# Fitting a minibinder to an acidic, aromatic face of thioredoxin

This site on thioredoxin from Burkholderiales poses a mixed chemical problem. Aromatic and aliphatic side chains sit among aspartates and glutamates, so a binder has to cover greasy surface without stranding charges away from water. The starting point is a helical minibinder of 93 residues.

Target sequence: MGSLSEVGHAAWRGAAEILQQRLGCGGPGEPALLACFCAAWCYVCADWRPVFETQASAHPELRFVWVDIEDEADWCDALDIENFPTLLLMREGAVVHAGPVLARAATLEALLARVG

Starting binder: NPNKELLRLLLKFRLMSKQFLQAEDLEHAKHYKELLEEVTKDIKEFAEKNGIKVGSEEELKKWMAEQGKEKRAEQIIKLDKKVKRKIKKLDAQ

Co-folded model of the target and the binder:
Amino acid sequence: MGSLSEVGHAAWRGAAEILQQRLGCGGPGEPALLACFCAAWCYVCADWRPVFETQASAHPELRFVWVDIEDEADWCDALDIENFPTLLLMREGAVVHAGPVLARAATLEALLARVG
Amino acid sequence: NPNKELLRLLLKFRLMSKQFLQAEDLEHAKHYKELLEEVTKDIKEFAEKNGIKVGSEEELKKWMAEQGKEKRAEQIIKLDKKVKRKIKKLDAQ
Repeated sequence: MGSLSEVGHAAWRGAAEILQQRLGCGGPGEPALLACFCAAWCYVCADWRPVFETQASAHPELRFVWVDIEDEADWCDALDIENFPTLLLMREGAVVHAGPVLARAATLEALLARVG
Repeated sequence: NPNKELLRLLLKFRLMSKQFLQAEDLEHAKHYKELLEEVTKDIKEFAEKNGIKVGSEEELKKWMAEQGKEKRAEQIIKLDKKVKRKIKKLDAQ
């Protein structure tokens, strides 16, 4: 089963393109984009952030990006975020993952191993 | 733009509500309750200051449909009912 409906996929593609434009990542020939969507008031996000940031050194082929959904509400509202954390991975101009994950290093590593 | 800011506050309410309803830790649930009370007050005061009518379910649906967000209005209404029930349970403890 694909991870996105056509409407949800368009919103996640739009989000990825915004971040690609800002940061120069996720597109062809660029470092892959790994964005985490979270909120400052969320306890799970507070615990997760240092784990997410520690993984950056283990994955130099990815640009790790933290997105606060309130700071970016204009485009984050269209994302059907149901839970935190939610990850977006864009590689070579394609969104290859968008959805919630368990806030654990092992779950992140399993995701990255599965999608590549 | 006051419509844009009110939409941002409603997004905050929607996502806080989901976290509150999922919280199993009593301390986390009490803190989310406080956050929900704060954002609910912020929404009410901002709407009143700016003449935006969202005080009833019908008013919220109408205004959000004008913003192209009718699905979000239905989500918010359902979440609000669940939130109120959980708050009542917490207050009874």

Nothing here is measured: the structures are computed, and each mutation's effect is inferred from how a model rates the interface. Every variant is compared with its parent, the best design up to that point.

## Helix 1 and its neighbors on helix 2

The first variant combines K12P and H28N. The binder's Lys12 forms a salt bridge with the target's Glu70, while His28 rests against the target's Tyr43. Predicted binding is weaker. Pro12 still touches Glu70 but cannot pair with its charge, and Asn28 only grazes Tyr43. Proline may also strain the helix, though either mutation could be responsible.

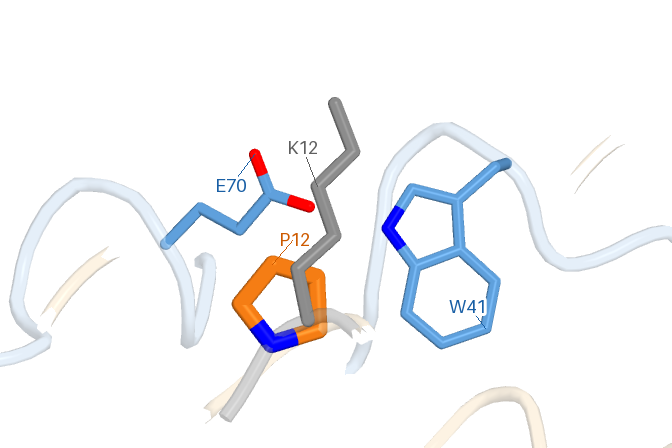
K12P near the target's Trp41 and Glu70, with the old side chain gray, the new one orange and target residues blue. Each close-up shows one of several predicted models, with close polar atoms joined by dashes; the text follows the consensus of the predictions, so the two can differ.

L15F enlarges a leucine lying against the target's Trp41 and Ile69. This variant is expected to be a much weaker binder. The ring reaches the target's Ile81 too, but binder residues Arg8 and Leu11 lose Ala73, and Arg14 loses its salt bridge to Asp77. The extra bulk probably pushes helix 1 out of place.

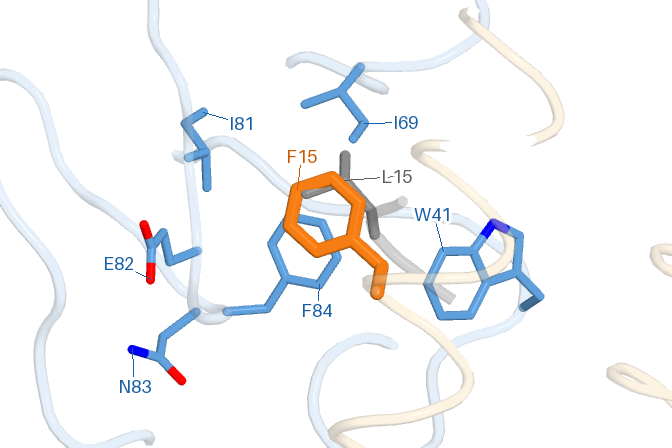
L15F among the target's Trp41, Ile69, Ile81 and Phe84.

K18R replaces a lysine that pairs with the target's Glu82 and hydrogen-bonds to the backbone of Ile81. Predicted binding is about the same, and the parent stays. Arginine lies against Glu82 without either polar link, suggesting that those links are dispensable.

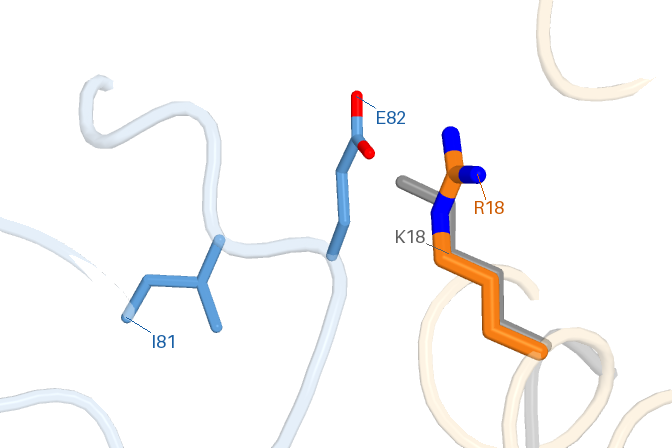
K18R beside the target's Ile81 and Glu82.

K4H alters the lysine that forms a salt bridge with the target's Asp74. The mutation is expected to reduce affinity. Histidine, shorter and mostly uncharged, hardly reaches Asp74, so the lost charge pair is the likely cause.

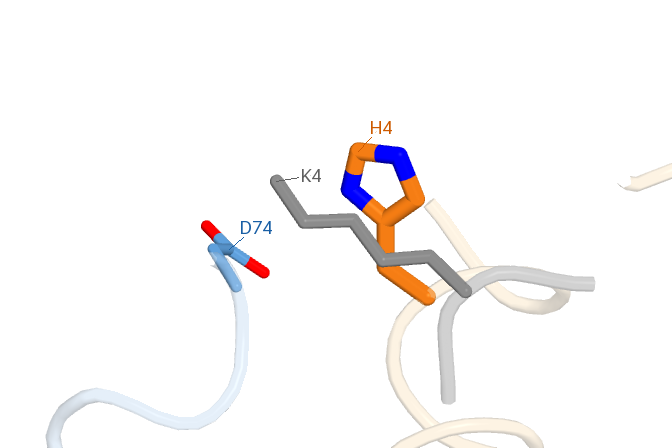
K4H near the target's Asp74.

M16E puts an acid in place of a methionine touching the target's Trp41. Here predicted binding is weaker. Glutamate keeps the ring contact but brings its charge close to the target's Glu70, where repulsion probably counts against it.

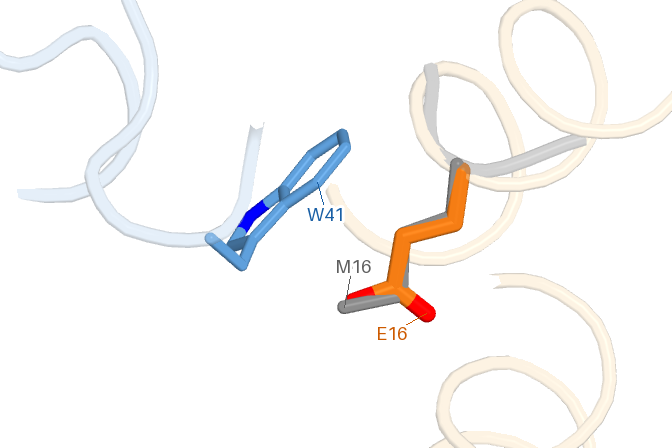
M16E beside the target's Trp41.

K12L removes the lysine paired with the target's Glu70, and L35F enlarges a leucine that just brushes the target's Trp41. The result is expected to be a weaker binder. Phe35 makes fuller contact with Trp41, but Leu12 meets Glu70 without a charge, and the binder's Lys4 loses Asp74. The lost salt bridges may outweigh the added packing.

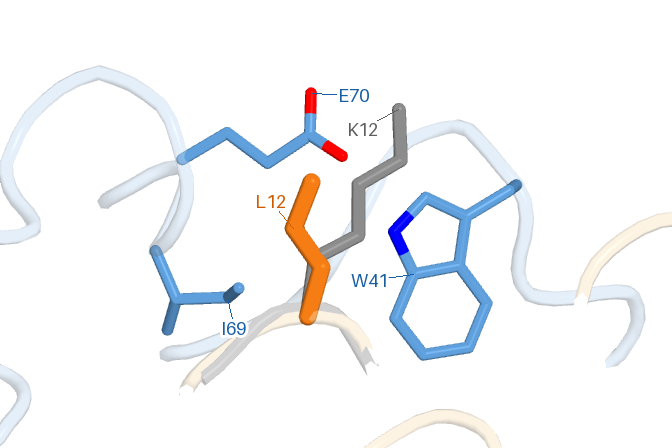
K12L near the target's Trp41, Ile69 and Glu70.

## Helix 2 and the nonpolar patch

V39N changes a helix 2 valine that has no lasting contact with the target. Predicted binding is stronger, and this variant becomes the parent. Asn39 makes no lasting contact either. Elsewhere, the binder's Leu15 gains Ile81, Lys71 pairs with Asp80, and Arg72 bonds to the backbone of Ala78. A shift in how the helices sit is plausible, but the contacts do not reveal its cause.

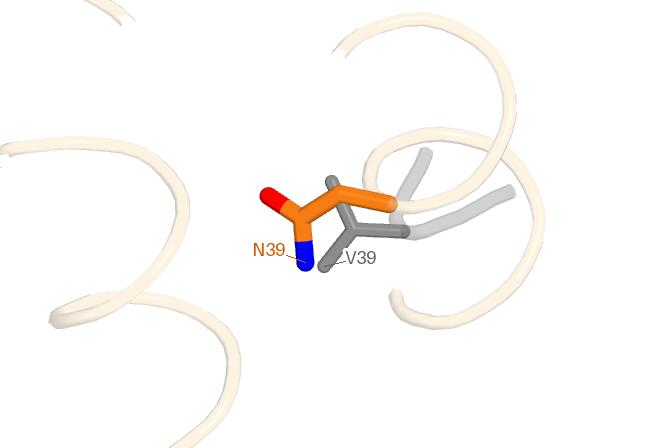
V39N, with no target residue near enough to draw.

L11F comes with L35N. Leu11 lies against the target's Ile69, Ala73 and Asp77, whereas Leu35 only skims Trp41. Together they are expected to reduce affinity. Phe11 adds the target's Cys76 and Asn35 stays marginal, while the binder's Leu15 loses Phe84 and Lys71 loses Asp80. Crowding by the ring or a destabilized helix 2 could each explain this.

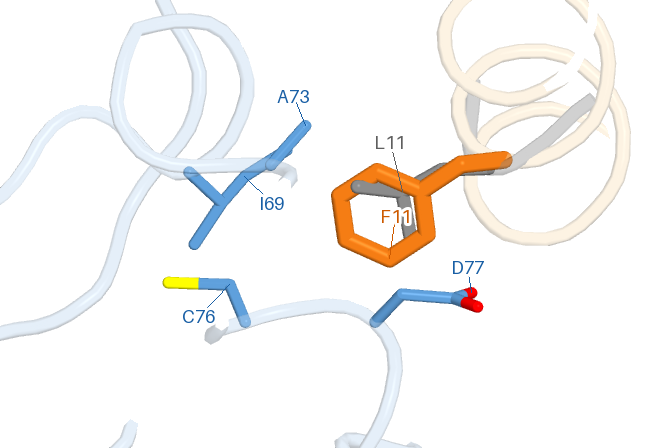
L11F against the target's Ile69, Ala73, Cys76 and Asp77.

K12S and Y32I trim two side chains: Lys12 now touches the target's Trp41 and Glu70, and Tyr32 touches Trp41 and Tyr43. Predicted affinity holds steady, leaving the parent in place. Ser12 hydrogen-bonds to Glu70, and Ile32 keeps only Trp41, which the binder's Leu35 now also contacts. These gains may offset the losses.

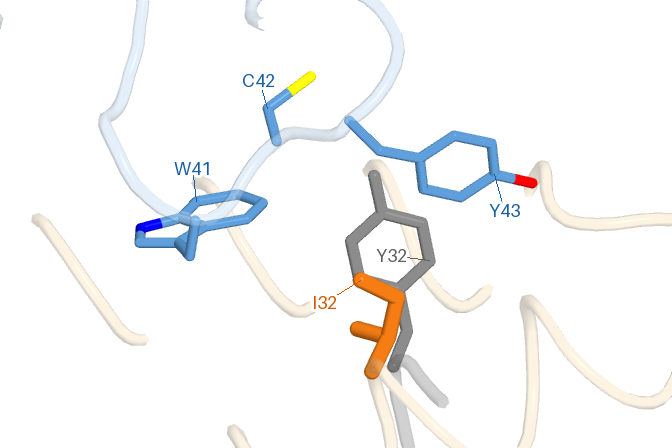
Y32I near the target's Trp41, Cys42 and Tyr43.

K12Y and M16V alter two residues touching the target's Trp41, the lysine also reaching Glu70. There is no clear change in predicted binding, and neither is kept. Both replacements contact Trp41, and although Tyr12 gives up Glu70, the binder's Arg14 gains a salt bridge with Asp80. Keeping the tryptophan covered may be enough here.

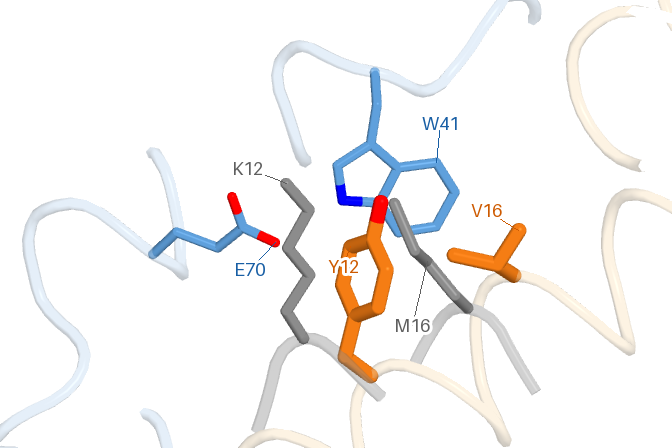
K12Y and M16V near the target's Trp41 and Glu70.

## The connecting loop and the Ile81 side

A23D, in the loop after helix 1, is paired with E37I in helix 2. Neither original residue contacts the target consistently. The pair is expected to enhance affinity, and both mutations are carried forward. Asp23 grazes the target's Tyr43, Ile37 stays clear of the interface, and the binder's His31 gains a hydrogen bond to Tyr43. Several bonds to the target's backbone disappear, so the contacts explain the gain only partly.

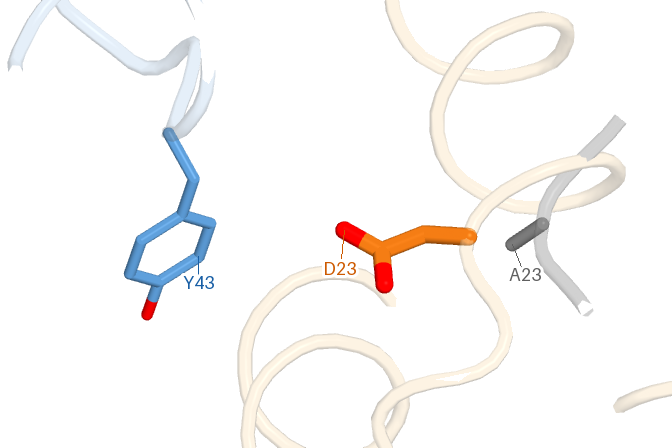
A23D near the target's Tyr43.

L11K replaces the leucine against the target's Ile69, Ala73 and Asp77, while K69H removes a helix 4 lysine paired with Asp77. Predicted binding is essentially unchanged, so the parent stands. Lys11 bonds to the target's backbone at Cys76 and Leu79, and His69 has no lasting contact. The binder's Arg8 takes over Asp77, perhaps compensating.

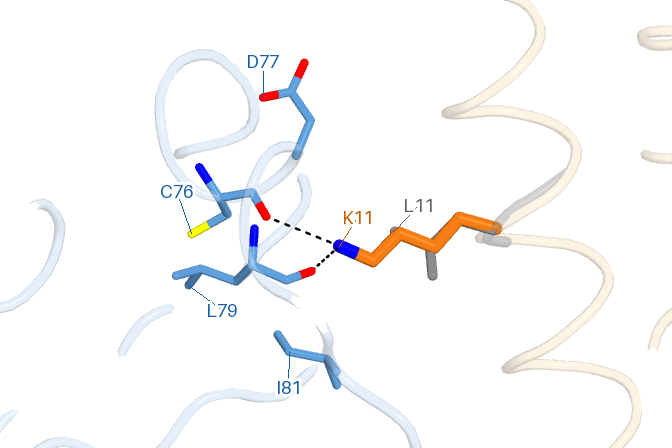
L11K near the target's Cys76, Asp77, Leu79 and Ile81, with the old binder overlaid on the new pose.

K18R is tried on this newer parent, where Lys18 still pairs with the target's Glu82. The variant is expected to bind about as well and is not adopted. Arginine again touches Glu82 without a salt bridge, and the binder's Gln19 loses its bond to Asn83. Either basic residue seems acceptable.

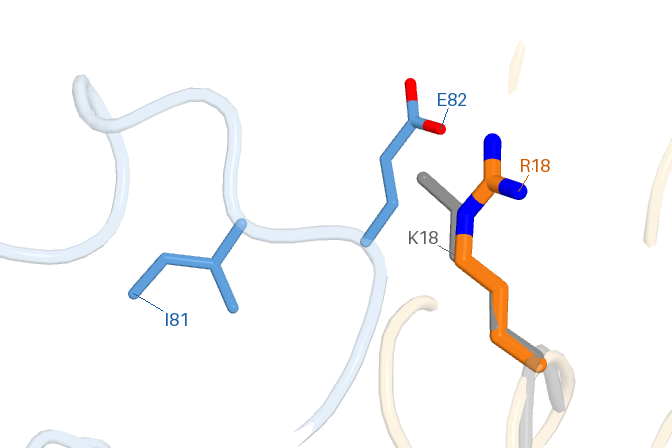
K18R next to the target's Ile81 and Glu82.

## Around the target's Trp41 and Tyr43

L15N is combined with H31F. Leu15 nestles among the target's Trp41, Ile69, Ile81 and Phe84, and His31 both touches and hydrogen-bonds to Tyr43. Predicted binding is far weaker. Asn15 bonds to the target's Glu70 but loses Ile81 and Phe84, while Phe31 keeps the ring contact without the hydrogen bond. A polar amide probably suits this greasy patch poorly, although the two effects cannot be separated.

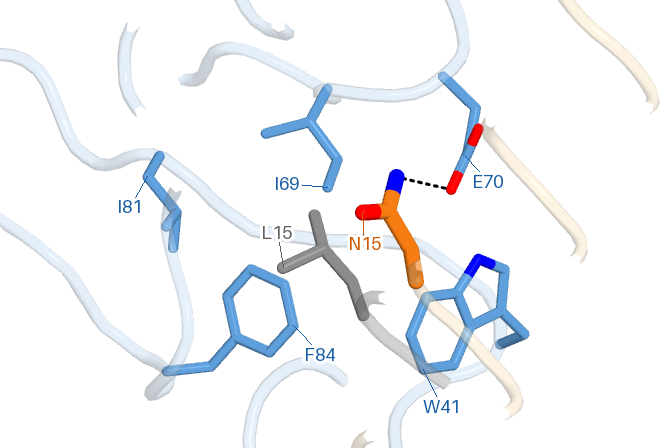
L15N amid the target's Trp41, Ile69, Glu70, Ile81 and Phe84.

M16D swaps the methionine against the target's Trp41 for aspartate. It is expected to reduce affinity sharply. The model cannot place this binder reliably, so there are no trustworthy new contacts. As with glutamate, an acid near the target's Glu70 is a likely problem, and aspartate also offers less nonpolar surface and forms helices poorly.

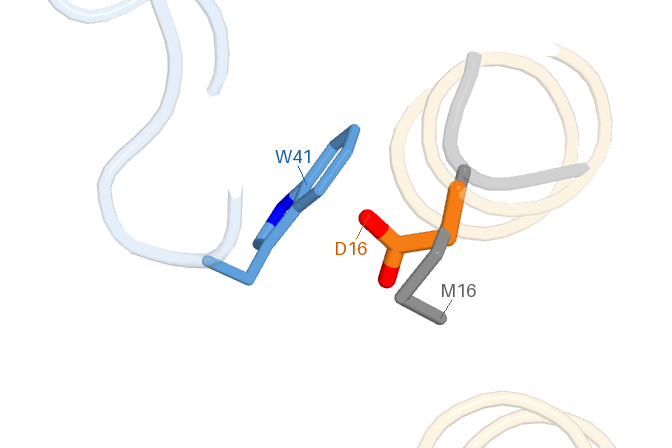
M16D near the target's Trp41, with the variant overlaid on the earlier design's pose.

D23S changes the loop aspartate that lightly touches the target's Tyr43. This gives weaker predicted binding. Serine makes no lasting contact, the binder's His31 loses its hydrogen bond to Tyr43, and Lys12 leaves Trp41. Asp23 therefore seems useful in its own right, perhaps by positioning the start of helix 2.

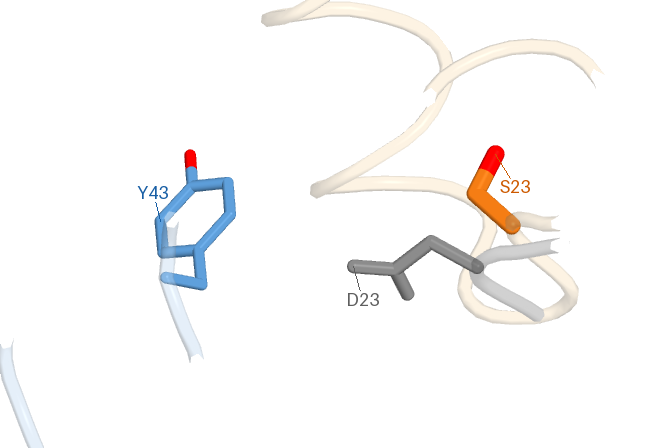
D23S near the target's Tyr43.

## The acidic rim

R8Y replaces an arginine that pairs with the target's Glu70 and touches Ala73. Expected affinity stays level, and the parent is retained. Tyrosine hydrogen-bonds to Glu70 and lies against Ala73 and Asp77. The binder's Lys4, Lys12 and Arg14 all find new acidic partners, which may make up for the missing charge.

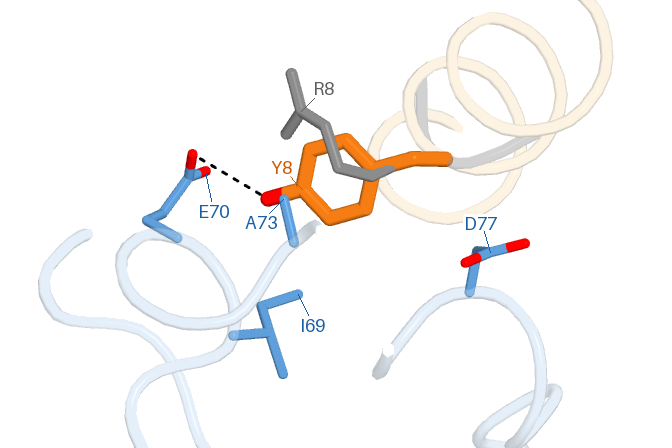
R8Y near the target's Ile69, Glu70, Ala73 and Asp77, with the old binder overlaid on the new pose.

H28R and K30R both fall in helix 2, where His28 rests against the target's Tyr43 and Lys30 has no regular partner. The variant is expected to be a stronger binder and becomes the parent. Arg28 keeps Tyr43 and adds a salt bridge to the target's Asp47, while Arg30 remains off the interface. That extra reach is the likeliest explanation, though H28R is never tested alone.

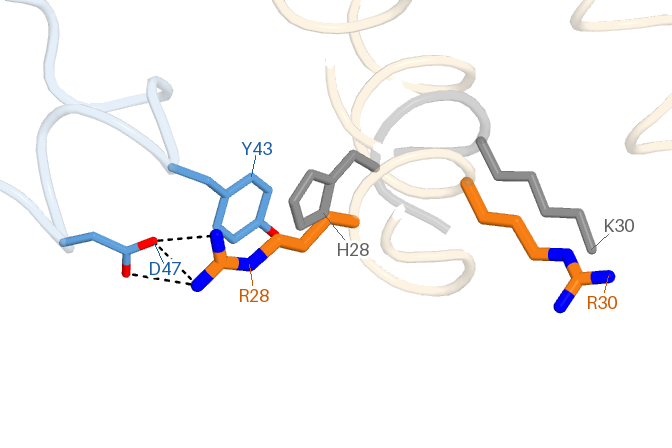
H28R and K30R, with the target's Tyr43 and Asp47.

R72Y changes a helix 4 arginine that pairs with the target's Asp80 and Glu82 and bonds to the Asp80 backbone. Predicted binding is little different, and the mutation is not kept. Tyrosine hydrogen-bonds to Asp80. The binder's Arg14 and Lys69 lose that aspartate as Lys71 picks it up, suggesting that these charge pairs can be traded.

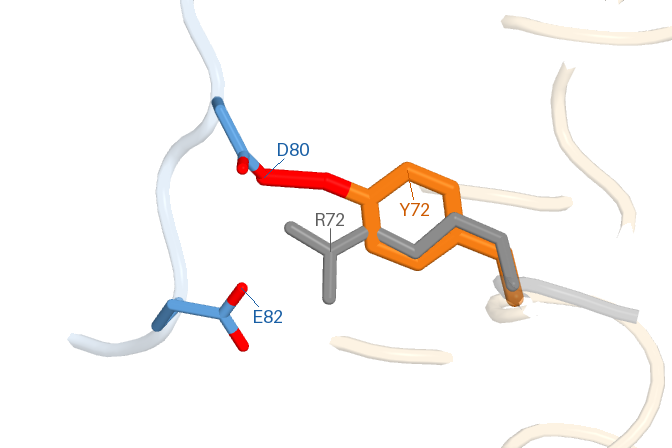
R72Y beside the target's Asp80 and Glu82.

## What this surface asks of a binder

The best design carries A23D, H28R, K30R, E37I and V39N. Its predicted binding is far stronger than that of the start, and its interface is modelled with confidence.

Final binder: NPNKELLRLLLKFRLMSKQFLQDEDLERARHYKELLIENTKDIKEFAEKNGIKVGSEEELKKWMAEQGKEKRAEQIIKLDKKVKRKIKKLDAQ

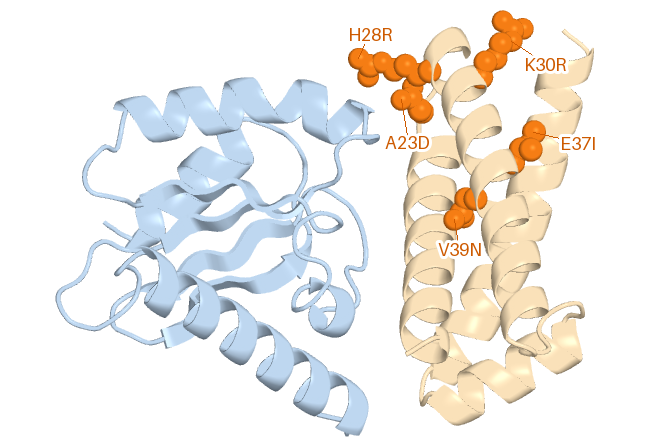
The final complex, with the target pale blue, the binder pale orange and side chains that differ from the start as orange spheres.

At the center, the predictions favor leucine at binder position 15, against the target's Trp41, Ile81 and Phe84, and a nonpolar residue at 16 to cover Trp41. Around the target's Tyr43 they favor Tyr32 or a similarly nonpolar partner for the adjacent Trp41, a hydrogen bond from His31, Asp23 in the loop, and probably a long basic side chain at 28 that reaches Asp47. Asparagine is preferred to valine at binder position 39, despite lying off the interface.

Along the rim, the predictions favor basic binder residues facing the target's Glu70, Asp80 and Glu82, supplied here by positions 12, 14, 18, 69 and 72. Individual pairings are often replaceable, although Lys4 fares better than histidine. The main things they argue against are acids at binder position 16, a bulky ring at 15 and, with less certainty, a polar side chain at 15 or a proline within helix 1.